Client: A phenylalanine sits beside a lysine in a loop of my target, a superfamily II DNA or RNA helicase from Prolixibacteraceae. What does a nanobody need at that site?

The target is: MKDDNGWEIVSTYSTKEAVDDGFLVKVDSKASEEAGIKFPVYLTRAAWDKYVEVPKGMEQLQNVSGRLWDVLYMFAFHARNVSSNFLQYDFISYLPDEGNWEPNEKLETPENRLNRLVTLKAVIQAQDFDDPSPAIFIMKPNED

The starting nanobody is: EVQLVESGGGLVQAGGSLRLSCVASGIPVEYYLLAWYRQPPGNERDWVATIQGELIFYADSVKGRFTVSRDNAKNTLYLQMNSLEPEDTATYYCWDNENKIWGQGTLVTVSS

Modelled complex:
């Protein structure tokens, strides 16, 4: 990319590049619209792999579309009361009890160790450097 | 076919208020992702606020001072601008994100 004087901005990393490189996952518009969201939605690879991809051993109980819907629906639900371009929100994710806990996760109840209360972060910002239209970026709270 | 017509701009002193209107035709404002942008003189267009159903988001620079609303019966999107500052001087545009259509813009000038 280039700045206003035609010089290339070498350190800039675009949304398109992040998707092409696998660091972001662009949510299919049909899936986000089913959750009531017409904004373009991106998840970081880290959030996608943990909370949308079906964990090994849970394939008979879970599917990608249902897990994705939970992430998106709870975003939309919590966003109703936000007057900012930033929010954190919680949702429940089924995850194997294998000691793979992260700081943004806690037990919902002691009786069901597969139910984790997960905090995610969402930022609304320009979709890309050359596209000022707003998009939603969903990630773990410690990501950038 | 799809048209967005802004109005309500004008000259106002700092600390004052204005309400901008964006009358839509060809789309229902209730269902569509619509936005306000502004272009200060000699600068790029900046995002101001976006509305889609009950989802409303604001740029940090206008948070707490600007409010987006709509009137579905009049098919009109509004931008209420309070506590205006000279930095808010710009041409304000309504944007239909789904059809990629801009309105013609309405000029807001905030004098000190």
């Amino acid at each position: 990319m280039k700045d206003d004087n035609g010089w290339e901005i070498v350190s800039t990393y675009s949304t398109k590049e992040a998707v092409d490189d696998g660091f972001l996952v662009k949510v299919d518009s049909k899936a986000s619209e089913e959750a009531g969201i017409k904004f373009p939605v991106y998840l970081t690879r880290a959030a996608w792999d943990k909370y949308v991809e079906v964990p090994k051993g849970m394939e008979q109980l879970q599917n990608v579309s249902g897990r994705l819907w939970d992430v998106l629906y709870m975003f939309a639900f919590h966003a109703r009361n936000v007057s900012s371009n930033f929010l954190q929100y919680d949702f429940i994710s089924y995850l194997p009890d294998e000691g793979n806990w992260e700081p943004n996760e806690k037990l919902e109840t002691p009786e069901n160790r597969l139910n984790r209360l997960v905090t995610l972060k969402a930022v609304i910002q320009a979709q890309d450097f050359d596209d000022p239209s707003p998009a939603i970026f969903i990630m773990k709270p410690n990501e950038d | 076919e799809v048209q967005l017509v802004e109005s309500g701009g004008g000259l106002v002193q700092a600390g004052g208020s204005l309400r901008l209107s964006c009358v839509a035709s060809g789309i229902p404002v209730e269902y569509y992702l619509l936005a306000w942008y502004r272009q200060p003189p000699g600068n790029e267009r900046d995002w101001v606020a976006t509305i889609q159903g009950e989802l409303i988001f604001y740029a940090d620079s206008v948070k707490g001072r600007f409010t987006v609303s709509r009137d579905n019966a009049k098919n009109t999107l509004y931008l209420q601008m309070n506590s205006l500052e000279p930095e808010d001087t710009a041409t304000y545009y309504c944007w239909d994100n789904e059809n990629k259509i801009w309105g013609q813009g309405t000029l807001v000038t905030v004098s000190s």

Consultant: Those are target residues F39 and K38, numbered sequentially, as is the nanobody, rather than by an antibody scheme. All structures and outcomes here come from computation, not experiment. Each mutant is compared with the parent sequence, meaning the best design so far.

Client: In the binder's CDR2, T50 lies against target F39 and P134, and L55 against F39, A76 and A79. What do T50I and L55A do together?

Consultant: The mutant scores far below the parent sequence and has no reliable placement on the target. Alanine may leave a hydrophobic gap, or isoleucine may crowd F39, but the two effects cannot be separated.

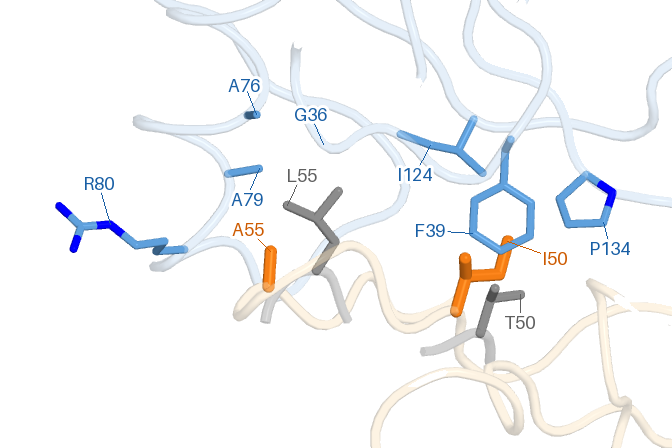
T50I and L55A near target F39, A76, A79 and P134, with old side chains gray, new ones orange and target residues blue. The close-ups each come from a single predicted structure, whose polar contacts are dashed; only those that persist from model to model count as bonds in the text.

Client: Binder Q52 rests on target K38 and F39 and hydrogen-bonds to the backbone of G36 and K38. What about Q52Y?

Consultant: It scores far below the parent, and its binding mode is uncertain. A rigid ring probably cannot reproduce the way glutamine's slender amide meets that backbone.

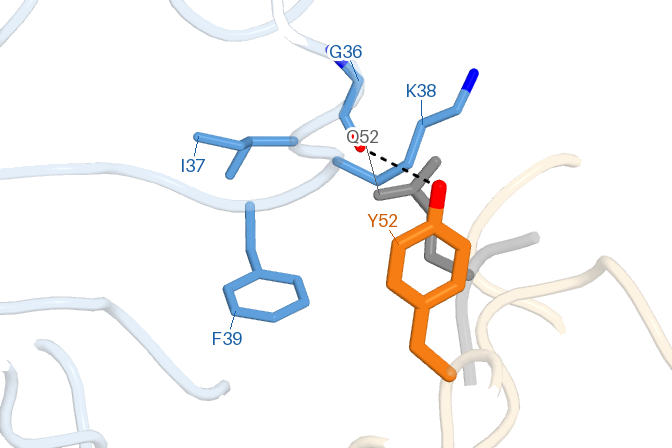
Q52Y beside target G36, I37, K38 and F39.

Client: And F57W? The binder's phenylalanine touches target F39, A79 and I124.

Consultant: Tryptophan scores far below phenylalanine, leaving no dependable contacts to inspect. It is still aromatic, but its double ring may be too large for the space.

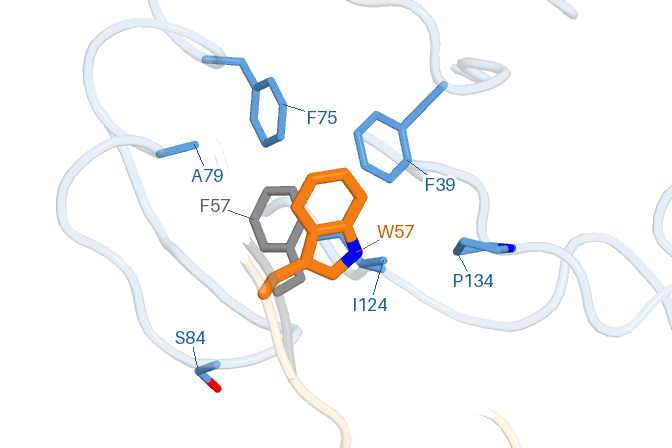
F57W laid onto the earlier design's pose, near target F39, A79 and I124.

Client: In CDR1, P28 has no consistent target contact, while L33 leans on target K38 and F39. How does P28I with L33M fare?

Consultant: This pair scores above the parent sequence, and both substitutions carry forward. I28 makes no stable contact either, and M33 keeps leucine's partners. Flexible methionine may settle better against the ring and lysine's hydrocarbon stem, or losing proline may relax CDR1. Neither substitution can take the credit alone.

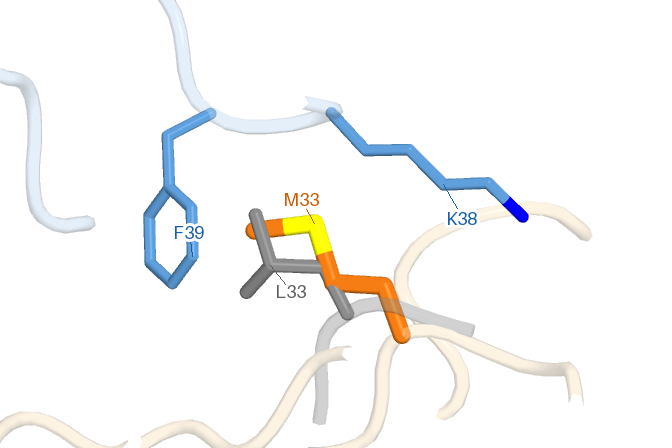
L33M beside target K38 and F39.

Client: Binder E54 now lies against target R80, forms a salt bridge with it, and shares a backbone hydrogen bond with N81. What happens with E54D?

Consultant: It scores about level with the parent, which keeps E54. The shorter aspartate still touches R80 but loses the salt bridge and the hydrogen bond, suggesting that neither contributes much.

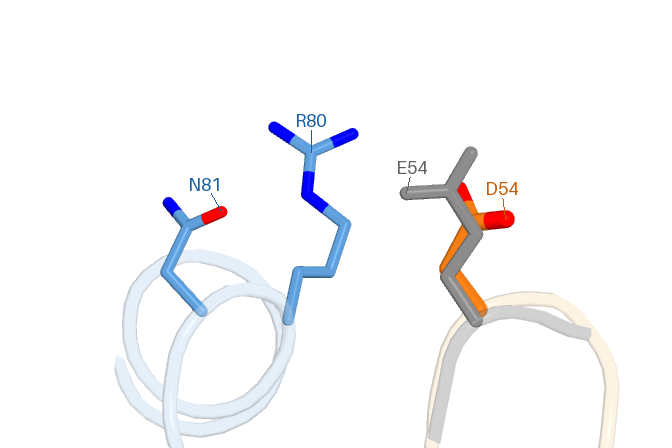
E54D beside target R80 and N81.

Client: What of L55E, where the binder's leucine currently meets target F39 and A79?

Consultant: That mutant scores far below the parent and cannot be positioned with confidence. Burying a carboxylate against a ring and a methyl group likely strips away its water without supplying a polar partner.

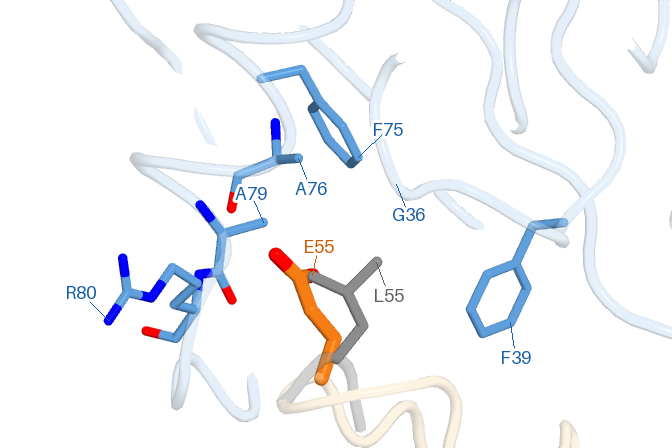
L55E laid onto the earlier design's pose, near target F39, A76 and A79.

Client: Binder M33 covers target K38 and F39, and I56 only grazes V82 and S83. Suppose we combine M33K and I56T?

Consultant: The combination scores far below the parent sequence, with no trustworthy arrangement of the complex. Repulsion between the new lysine and target K38 is plausible, though I56T may also contribute.

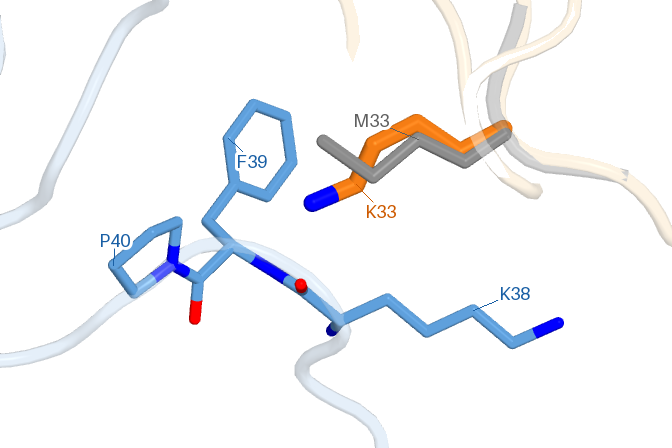
M33K laid onto the earlier design's pose, near target K38, F39 and P40.

Client: Binder Y58 sits against target S83, and its backbone hydrogen-bonds to N85. How does Y58L compare?

Consultant: Leucine scores far below tyrosine, and the docking becomes uncertain. A backbone bond needs no particular side chain in principle, so the ring may matter for covering S83 or supporting CDR2.

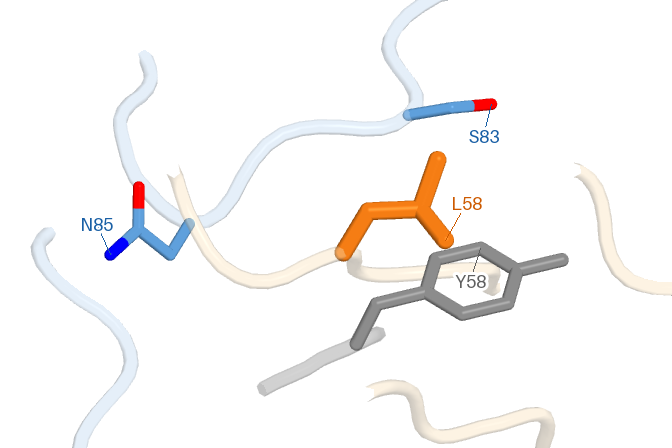
Y58L beside target S83 and N85.

Client: Binder F57 touches target F39 and I124 in this parent. What does F57S do?

Consultant: It scores far below the parent, with no convincing fit to the target. Small, polar serine presumably leaves those hydrophobic side chains uncovered.

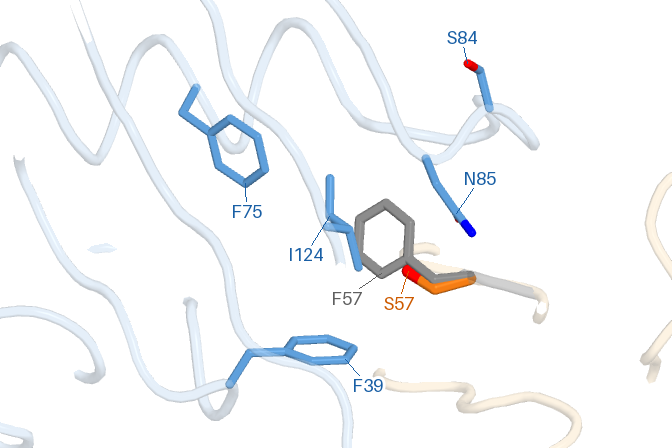
F57S laid onto the earlier design's pose, near target F39, F75 and I124.

Client: And F57M, facing the same target residues?

Consultant: Methionine also scores far below phenylalanine, and its contacts are unresolved. Taken with tryptophan and serine, this suggests that the position needs a particular size and flat shape as well as hydrophobicity.

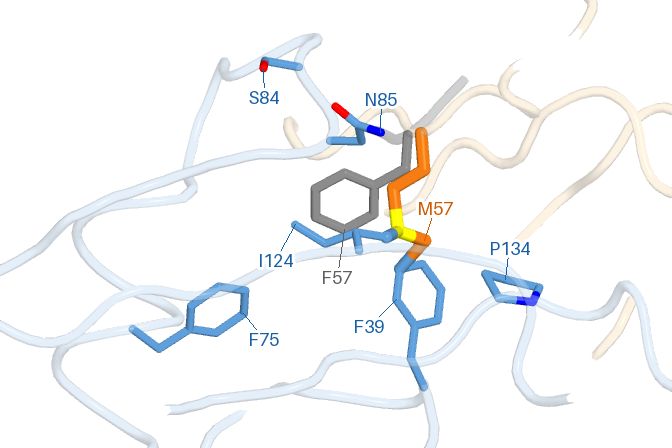
F57M near target F39, F75, I124 and P134.

Client: How about L55Y, at the binder leucine that rests on target F39 and A79?

Consultant: The mutant scores far below the parent sequence and finds no well-defined position. Tyrosine may be too bulky for the space between F39 and the helix carrying A79.

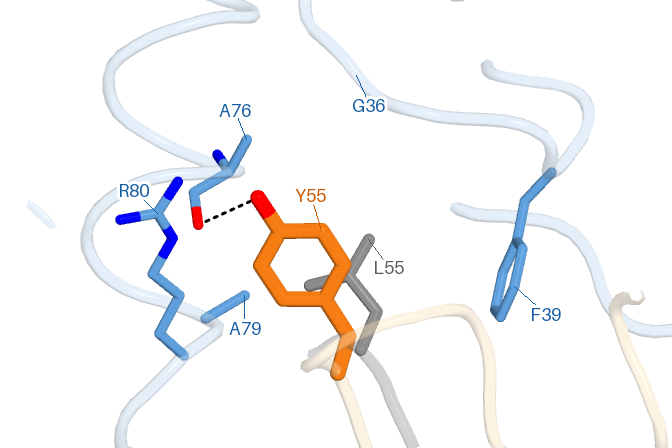
L55Y near target F39, A76, A79 and R80.

Client: Q52T changes the binder glutamine that bonds to the backbone of target G36 and K38. What follows?

Consultant: Threonine scores far below glutamine, without a reliable model of the interface. It can form hydrogen bonds but is probably too short here. Together with Q52Y, it points to a need for glutamine's reach and geometry.

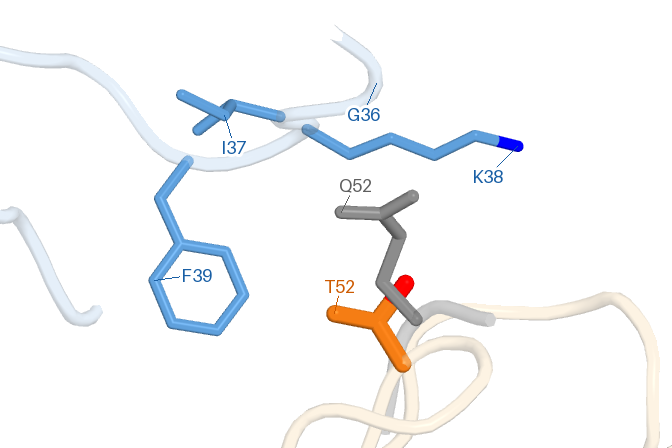
Q52T beside target G36, I37, K38 and F39.

Client: Take E54G with F57V. Binder E54 pairs with target R80, while F57 contacts F39 and I124.

Consultant: Together they score far below the parent, and where the nanobody sits is unclear. Losing the ring would fit the other results at binder position 57, but glycine could also loosen CDR2.

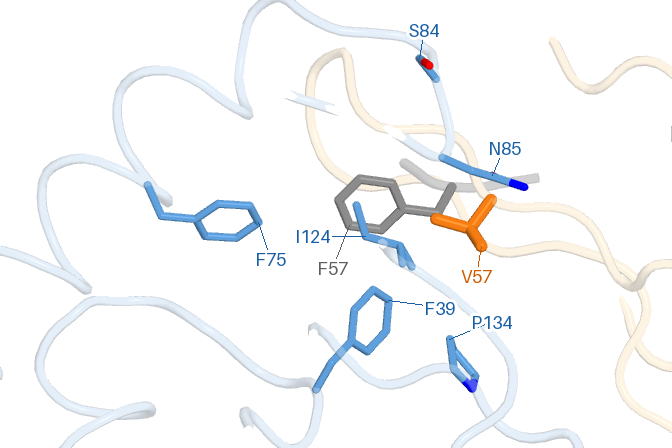
F57V near target F39, F75, I124 and P134.

Client: Binder Y31 hydrogen-bonds through its backbone to target K38. What is the effect of Y31D?

Consultant: Aspartate scores above tyrosine, so D31 joins the parent sequence. The backbone bond remains, and no new salt bridge appears. A negative charge in the neighbourhood of K38 may help at longer range, but the contacts alone do not explain the gain.

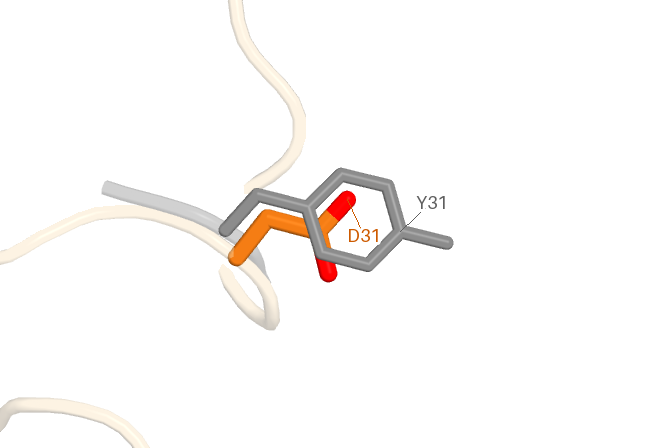
Y31D, with no target residue close enough to be drawn.

Client: In CDR3, N97 has no lasting contact with the target. What about N97Q?

Consultant: This mutant scores above the parent and replaces it. Q97 has no steady partner either, but binder Q52 now also touches target I37. The benefit may be indirect, through a small shift in how the loops sit.

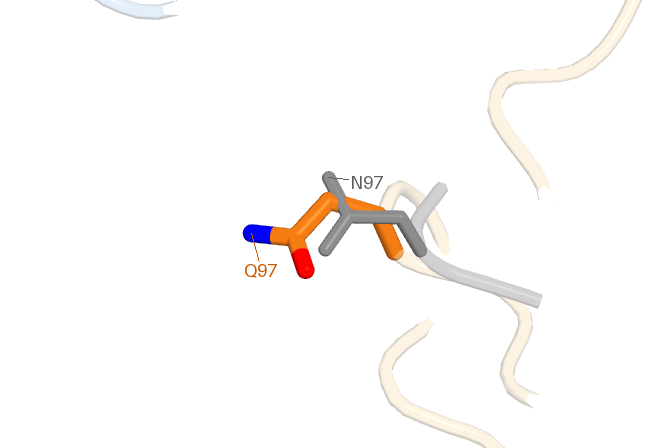
N97Q, with no target residue near enough to be shown.

Client: Binder F57 still meets target F39 and I124, and A59 just brushes N85. How do F57Y and A59I perform?

Consultant: They score far below the parent sequence, yielding no credible placement. Tyrosine's hydroxyl may be unwelcome among hydrophobic neighbours, or isoleucine may crowd target N85.

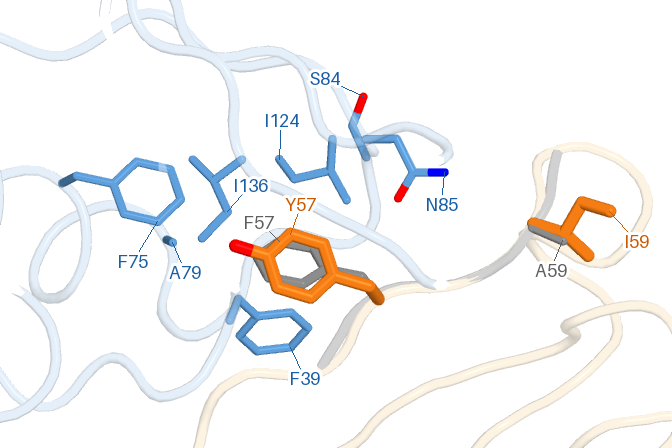
F57Y and A59I laid onto the earlier design's pose, near target F39, N85 and I124.

Client: And F57Y with L55F? Both original binder residues touch target F39, with L55 also on A79 and F57 on I124.

Consultant: Again the pair scores far below the parent, with the interface left in doubt. Enlarging both side chains may overfill the space around F39. F57Y never appears alone, so its share remains unknown.

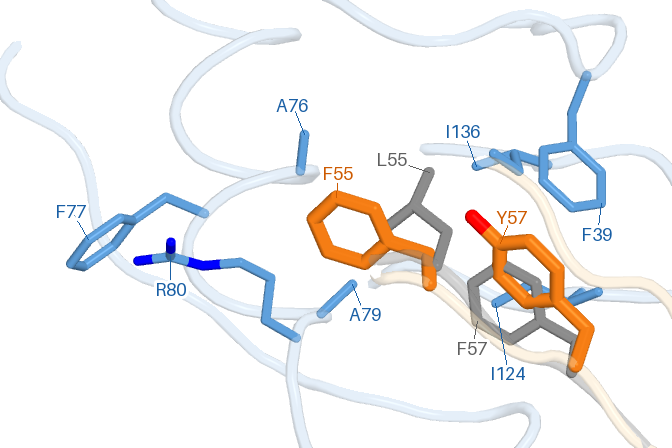
L55F and F57Y laid onto the earlier design's pose, near target F39, A79 and I124.

Client: Binder M33 lies on target K38 and F39, while E98 rests against K38 and forms a salt bridge with it. What do M33L and E98D give?

Consultant: A mutant that scores far below the parent sequence. L33 keeps the same partners, and D98 retains the salt bridge but loses its packing against K38. Binder Y37 regains its starting contact with target P132 and its hydrogen bonds to the backbone of P132 and S133, which evidently do not compensate. A looser fit around K38 is a plausible cause, from either substitution or both.

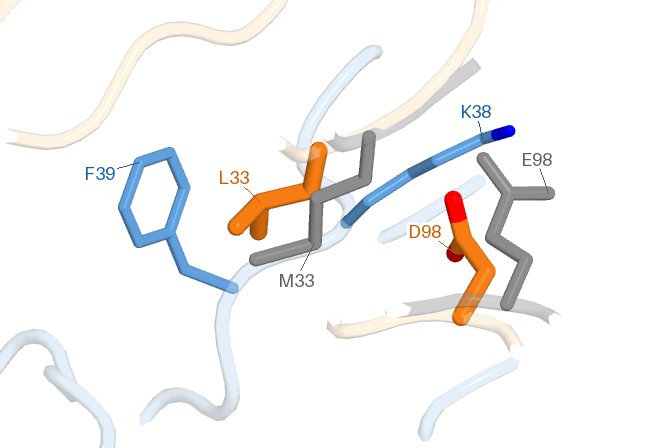
M33L and E98D beside target K38 and F39.

Client: Which design comes out best overall?

Consultant: The one carrying P28I, Y31D, L33M and N97Q. It scores far above the starting nanobody, although its interface is predicted with only moderate confidence.

Its sequence is: EVQLVESGGGLVQAGGSLRLSCVASGIIVEDYMLAWYRQPPGNERDWVATIQGELIFYADSVKGRFTVSRDNAKNTLYLQMNSLEPEDTATYYCWDQENKIWGQGTLVTVSS

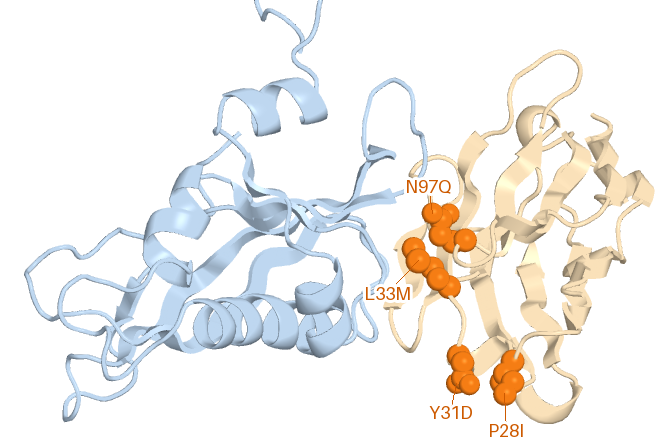
The whole final complex, with the target pale blue, the binder pale orange and side chains that differ from the start as orange spheres.

Client: So what does this target want from a binder?

Consultant: The predictions favor a closely fitted, mostly hydrophobic collar around target F39, made from binder M33, T50, L55 and F57. Leucine suits position 55, toward target A79, and phenylalanine suits 57, toward I124. They also favor glutamine at 52 to reach the backbone of target G36 and K38, and tyrosine at 58 beside N85.

Around target K38, the preferred combination is binder M33 and E98, with aspartate at 31. Glutamine at 97 appears to help indirectly, and either acidic residue serves at 54, facing target R80.

The predictions argue against resizing the side chains at binder positions 52, 55, 57 and 58, against charge at 55 and, less certainly, against lysine at 33. They favor keeping that CDR2 core intact and making adjustments in CDR1 and CDR3.